The target was the Asp23/Gls24 family envelope stress response protein from Bacillota.

Target sequence: MTIKYVNNLGKVTIDDSLITNIAVASVMQSYGVVGLASQSAKDGIYELLGVNNMQKGVQVRRLDNGTISINISLFLKYGVRIPVVCQNIIENVKYNVEKSLKVRVAEVNIFVQGINK

Starting binder sequence: DDEYNEFLKSEEAKKFLKALPEMFEKMLKKLKEEAEDDEEGREIYKNVKDFYDNVILPMLKKWQEQ

Modelled complex:
């Protein structure tokens, strides 16, 4: 998905990777996060994504009303208060993406794919 | 249990610390080129640069000091 705006010279297209990379950075700075996870299980196991593949843990969709939906798959540290940590991640991701890119984020959905000791 | 701290010491974390600045620098360059003659585009560039300078770089420096 591409963020677009129009100027006097025509359309300007912002690469979807901007949204994804800001989201990745926001997740990885959040307390309690072990890392990003694959969005689907292979052989019943969700994978901890390596640094070159972290973008694969974030899915961005444009909604019909022009806002953005962000889905994030991740692993959390054992012992954290999951609802509190997830709410903080949602707020952090939404704030950073909206502030940086001047877009509206309708939802951030967190998929906790596992808990690591 | 310090799984988060062990990740920060791992080889994967070292690769992350090198790759993240490179990814953002490429994004900033592309954004600057695409938004050069447009006020809204320049504001977006400024905001992404501020995020990089005030959020990403301090986080990386803190991680490197461990």
């Amino acid at each position: 998905m591409t963020i677009k705006y129009v100027n006097n010279l025509g359309k300007v297209t912002i690469d979807d990777s901007l949204i994804t990379n800001i989201a990745v950075a926001s997740v990885m700075q959040s307390y309690g996060v072990v890392g990003l996870a694959s969005q689907s299980a292979k052989d019943g196991i969700y994978e901890l994504l390596g640094v070159n593949n972290m973008q694969k843990g974030v899915q961005v969709r444009r909604l019909d009303n022009g806002t953005i939906s962000i889905n994030i798959s991740l692993f959390l540290k054992y012992g954290v208060r999951i609802p509190v940590v997830c709410q903080n991640i949602i707020e952090n991701v939404k704030y950073n993406v909206e502030k940086s890119l001047k877009v509206r984020v309708a939802e951030v959905n967190i998929f906790v794919q596992g808990i690591n000791k | 249990d310090d799984e988060y701290n062990e990740f920060l010491k791992s080889e994967e974390a070292k690769k992350f610390l090198k790759a993240l600045p490179e990814m953002f620098e490429k994004m900033l360059k592309k954004l600057k080129e695409e938004a050069e003659d447009d006020e809204e585009g320049r504001e977006i560039y400024k905001n992404v640069k501020d995020f990089y300078d005030n959020v990403i770089l301090p986080m990386l420096k803190k991680w490197q000091e461990q």

All structures and binding effects described here were predicted, not measured.

The F16I/K18R/P21A/M27A mutant's predicted binding far outperformed that of the starting design, and it became the reference. In the binder's first helix, I16 kept the old phenylalanine's contacts with target M28, V51 and M54 and added G50. A27 gave up most of methionine's packing against target L18 and N21, while binder positions 18 and 21 stayed off the interface. The binder shifted, bringing its L20 onto target N21 and V24 and its E6 onto target K77. Smaller side chains may have allowed a better fit, though no edit was tested alone.

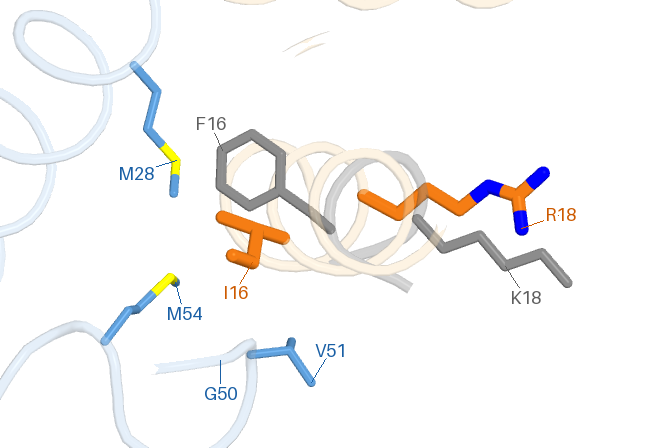
F16I and K18R with target M28, G50, V51 and M54; old side chains are gray, new ones orange and target residues blue. Each close-up shows one of several predicted models, with close polar atoms joined by dashes; a bond that most other predictions lack is treated as absent in the text.

The S10T/V55I mutant was predicted to associate about as readily as the reference and was not kept. Binder loop position 10 made no lasting contact either way, and I55, in the second helix, rested on target Q29 as valine had.

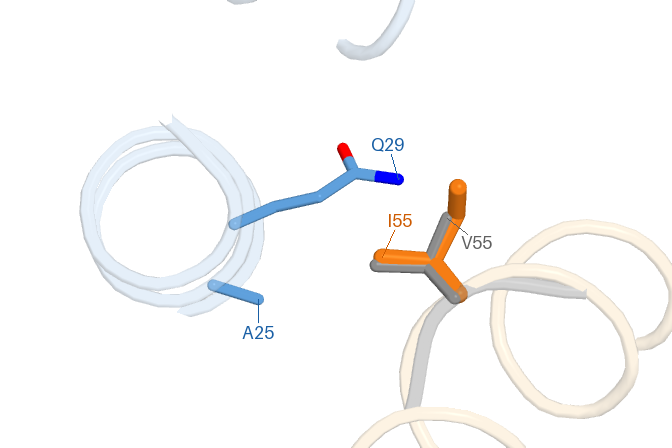
V55I with target A25 and Q29.

Together, N5M, E6F, E12S and V55S greatly decreased predicted affinity. The binder lost hydrogen bonds from N5 and E12 to the target backbone at S30 and V51, along with E6's salt bridge to target K77. S55 only grazed target Q29. Removing several polar anchors at once probably contributed.

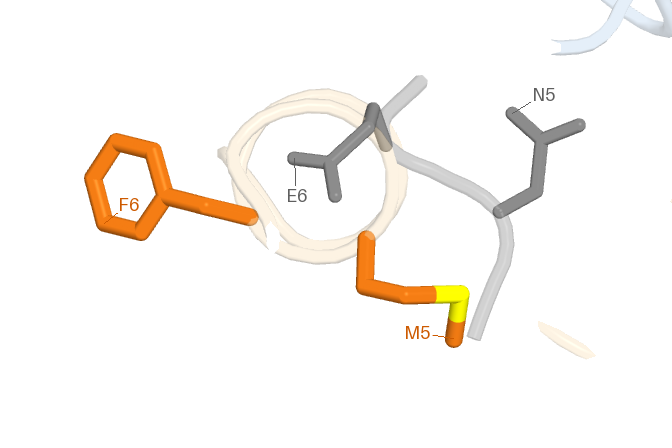
N5M and E6F, with the old binder laid onto the new pose and no target residue near enough to draw.

In modelled binding, E12H/L31V/E40K/F51Q fell far short of the reference, and the binder could not be placed reliably. Its E12 had contacted target G50 and V51, while L31 had only brushed target L18. Likely liabilities included reversing the charge of E40, which had paired with target K102, and putting a polar amide where F51 had covered target I22, A25 and N96.

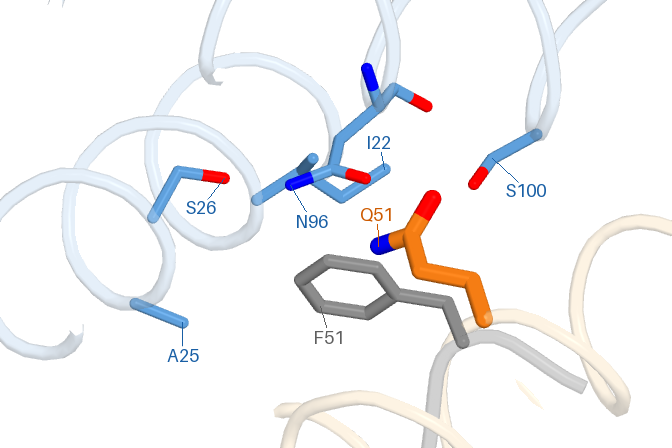
F51Q laid onto the reference pose, with target I22, A25 and N96.

The L8P/V55I mutant was expected to bind about as readily as the reference, which stayed in place. P8 gave the binder's N-terminal loop new packing against target V33 and V34, and I55 still met target Q29. Binder E6 and E40 lost their packing on target K77 and Y5, perhaps offsetting the gain.

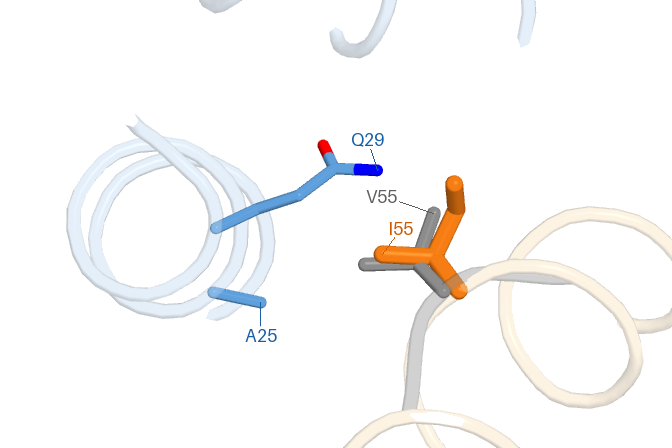
V55I beside target A25 and Q29.

The F24S, I44H, F51Y and V55R edits sharply lowered computed affinity and left no dependable bound structure. The original residues had covered target L18, N21 and I22 (F24), Y5 and K102 (I44), I22, A25 and N96 (F51), and Q29 (V55). Making all four more polar plausibly undermined the binder's hydrophobic face.

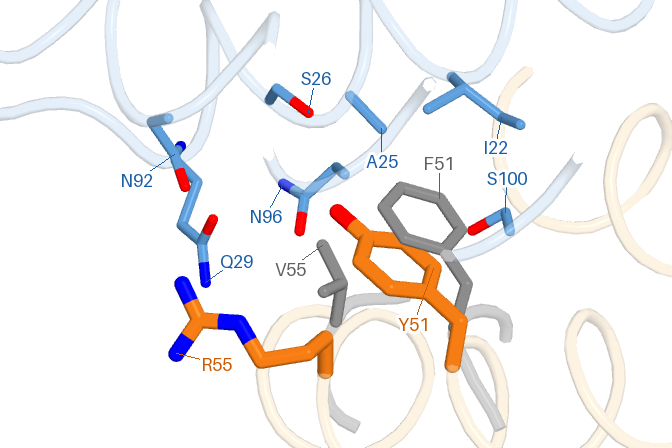
F51Y and V55R laid onto the reference pose, with target I22, A25, Q29 and N96.

Predicted binding of F7I/F24L/N47Y/M59S greatly underperformed the reference, with no trustworthy placement on the target. The edits shrank binder F7 and M59, both formerly against target M28, and F24, formerly against target L18, N21 and I22. They also removed the N47 amide that hydrogen-bonded to the backbone of target K99. Their individual costs could not be separated.

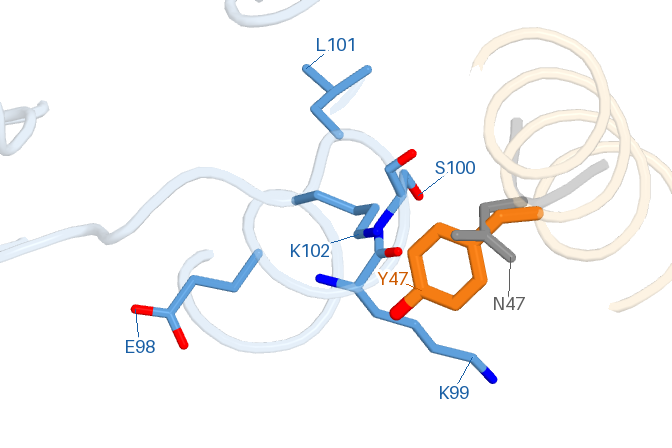
N47Y laid onto the reference pose, with target K99, S100 and L101.

The E6V/K15R/F24I/E40D mutant associated about as readily as the reference in the prediction and was set aside. Binder R15 still lay against target V51, and D40 kept the salt bridge to target K102 while losing Y5. V6 lost the bridge to target K77, and I24 only skimmed target L18 and N21. New packing of binder A27 on target L18 and binder I44 on target L101 may have compensated.

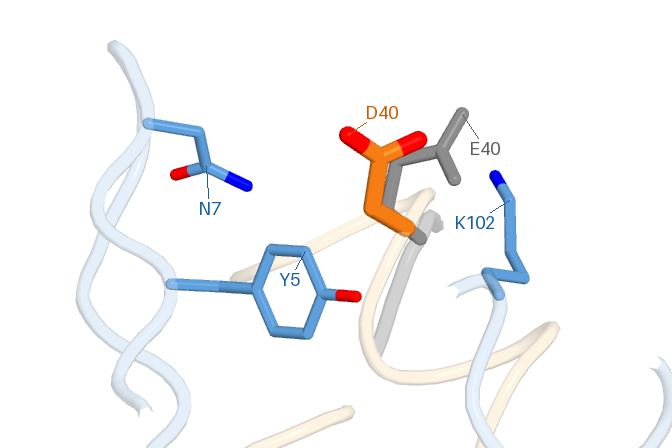
E40D with target Y5, N7 and K102.

Within the binder, F24D and E40W decreased predicted affinity. D24 traded packing on target L18, N21 and I22 for a hydrogen bond to N21. W40 lay against target Y5, N7 and K102 but could not form the salt bridge. A charge beside nonpolar surface, the lost ion pair, or both could explain the decline.

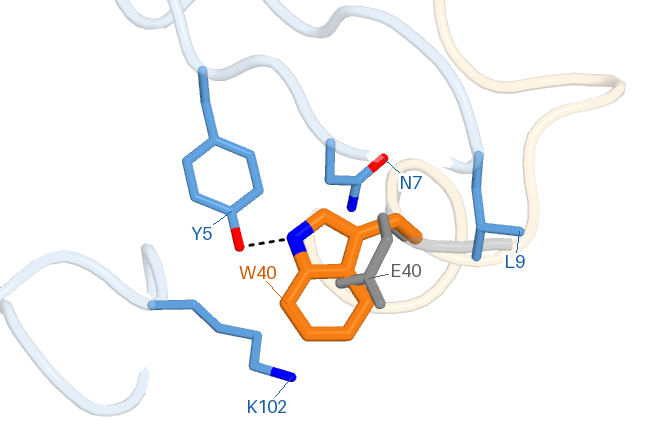
E40W with target Y5, N7, L9 and K102.

The L8P/A13G mutant outperformed the reference in modelled binding and replaced it. Both positions, previously without stable contacts, now lightly touched target M28. Binder F7 spread onto target V27, V33 and L36, although E40 lost its bridge to target K102. Proline's rigidity and glycine's small size may have helped the loop settle, but L8P had brought no gain alongside V55I.

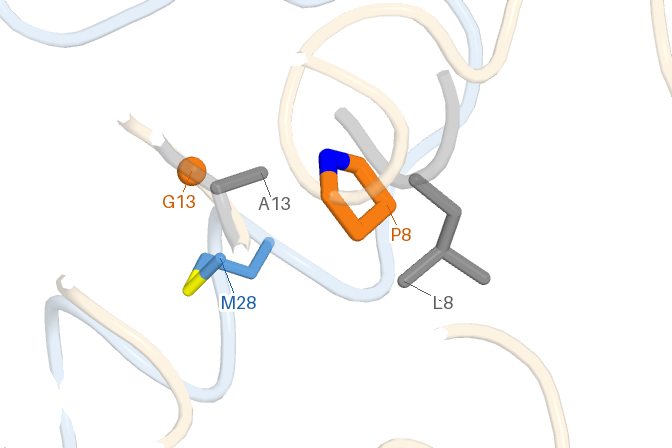
L8P and A13G with target M28.

The M23R/D53E mutant was predicted to associate about as readily as this new reference and was not carried forward. R23 exchanged packing on target N21 for a hydrogen bond and also reached target M54, apparently an even trade. Binder position 53 remained off the interface.

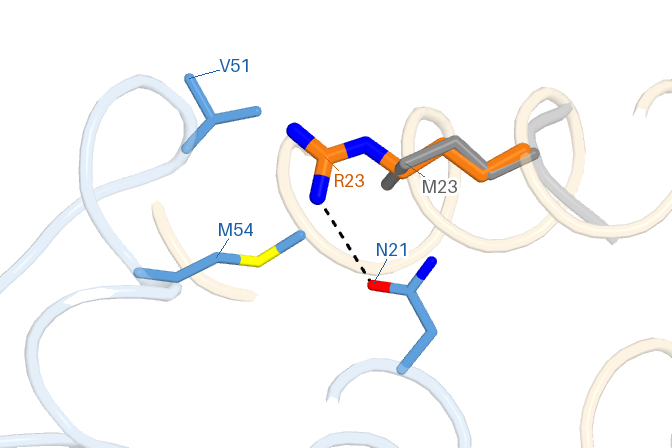
M23R with target N21, V51 and M54.

Combining I16W, L20H, E40T and F51M greatly reduced computed affinity, and no reliable pose emerged. Binder I16 had fitted against target M28, G50, V51 and M54, and L20 against target N21, V24, A25 and M54. Added bulk and polarity may have disrupted this mostly nonpolar patch. The binder also lost F51's ring, whereas E40 had been making only slight contact.

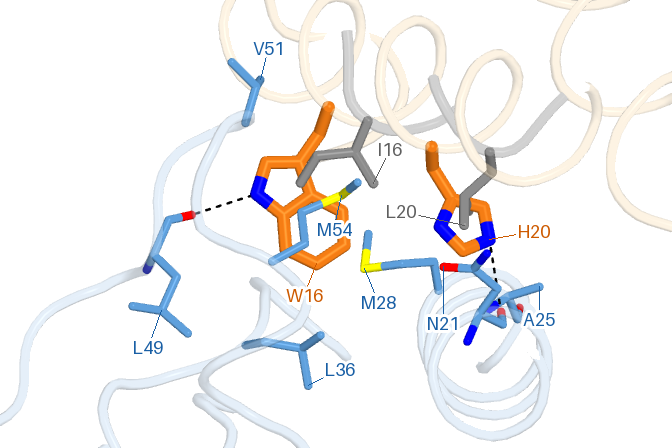
I16W and L20H with target N21, A25, M28, V51 and M54.

The Y4Q/K15T/I16S/I44L mutant's predicted binding fell far below the reference's. Binder Y4 had packed against target Y31, K77 and V80 and made a backbone hydrogen bond with G32; Q4 only hydrogen-bonded to target K77. S16 lost target M28 and G50, and F7's packing loosened. T15 retained target V51, and L44 moved from target K102 to I14 and L101. Lost nonpolar surface at binder positions 4 and 16 seemed the likeliest cause.

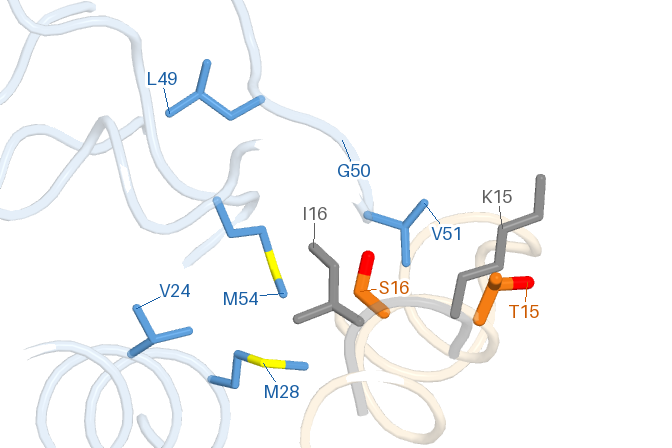
I16S and K15T with target M28, G50, V51 and M54.

The N5E/K15N/I16W/F51L mutant was expected to associate far less readily than the reference. E5 left target Y31, N15 hardly reached target V51, and L51 kept target I22 but lost A25 and N96. W16 contacted target V24, M28, V51 and M54, yet binder F7 lost target V27 and V33. Tryptophan could thus reach the patch, though possibly at its neighbours' expense.

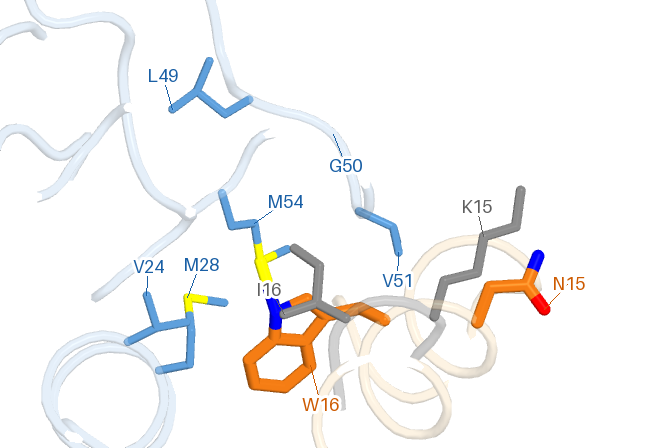
I16W and K15N with target V24, M28, V51 and M54.

The F7G, G41A, Q64E and E65A edits left predicted affinity essentially unchanged and were not kept. G7 lost all of phenylalanine's contacts with target V27, M28 and V33 through L36, while the other edited positions stayed off the interface. Binder E40 regained its bridge to target K102, but the contacts did not explain why so large a loss was tolerated.

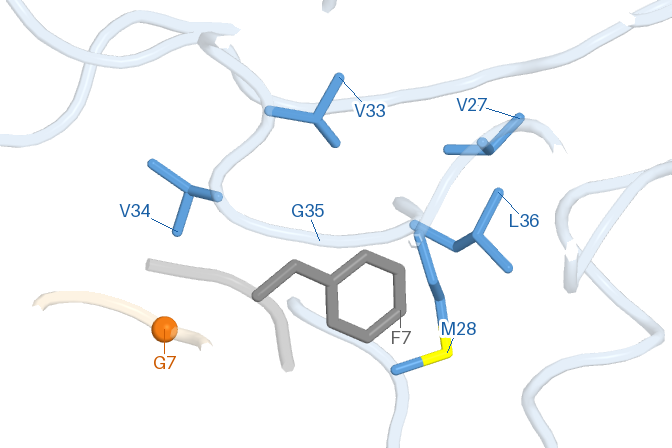
F7G with target V27, M28 and V33 through L36.

The D2T/K15E mutant underperformed the reference in computed binding. Binder position 2 made no stable contact before or after. E15 largely lost lysine's packing on target V51, and binder M59 left target A25. Glutamate's shorter, negatively charged side chain may have suited this nonpolar contact poorly.

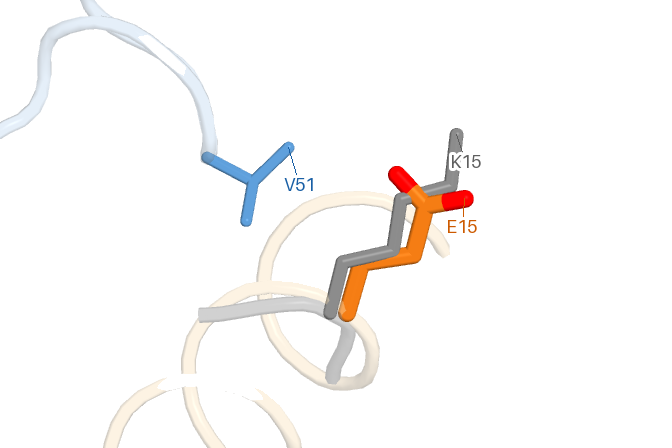
K15E with target V51.

The P8L/E12Q/D38V/I44Y mutant was predicted to associate less readily than the reference. L8 and V38 lost faint contacts with target M28 and V12, respectively. Q12 kept target G50 but lost the hydrogen bond to the V51 backbone, and Y44 moved from target K102 to I3 and L101. Losing that bond and the loop proline may have outweighed the new packing.

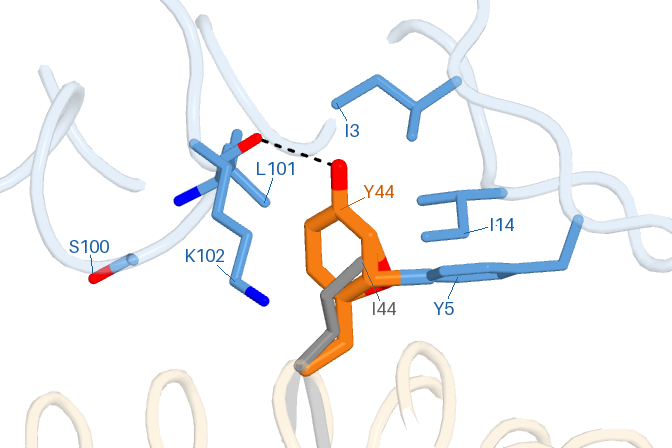
I44Y with target I3, Y5, L101 and K102.

Within the binder, D37K, D38S, V55I and I56V increased predicted affinity, and this mutant became the reference. The contacts offered no explanation: K37 stayed off the interface, S38 and V56 brushed target V12 and A25 as their predecessors had, and I55 remained on target Q29. Less charge repulsion in the acidic turn between the binder's helices was one possibility.

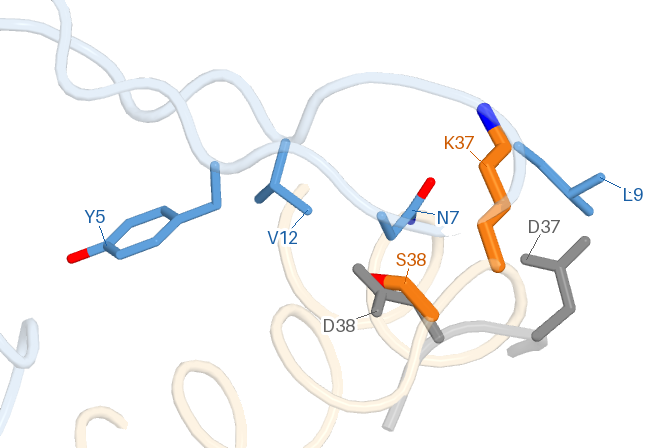
D38S and D37K with target Y5, N7, L9 and V12.

This last mutant was the best overall, with predicted binding far better than at the start. It carried L8P, A13G, F16I, K18R, P21A, M27A, D37K, D38S, V55I and I56V.

Final binder sequence: DDEYNEFPKSEEGKKILRALAEMFEKALKKLKEEAEKSEEGREIYKNVKDFYDNIVLPMLKKWQEQ

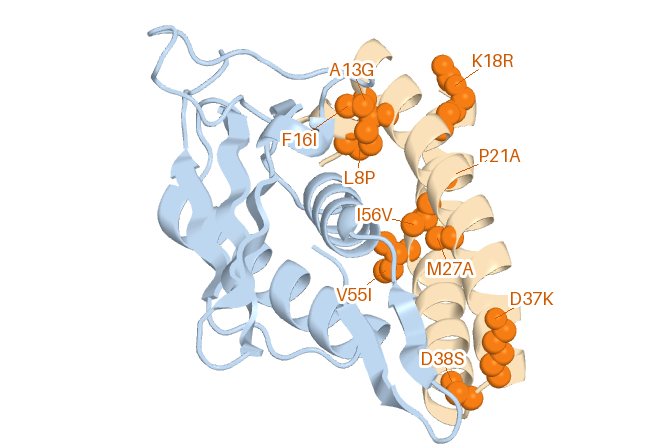
The final complex, with the target pale blue, the binder pale orange and side chains that differ from the start as orange spheres.

The predictions favored a hydrophobic binder face along the target helix from L18 to Q29 and the adjoining V51 and M54. That meant medium aliphatic side chains at binder positions 16 and 20, phenylalanine at 51, and nonpolar residues at 24, 55 and 59. Around this core, they favored Y4 against target Y31, K77 and V80, P8 together with G13, lysine or arginine at 15, and E12 and N47 hydrogen-bonding to the target backbone at V51 and K99. Binder E6 and F7 were replaceable despite their contacts.

Because edits came in groups, the cautions remained inferences. The predictions favored avoiding tryptophan or serine at binder position 16, polar residues at 20, 24 or 55, glutamate at 15, and replacement of E12 or F51.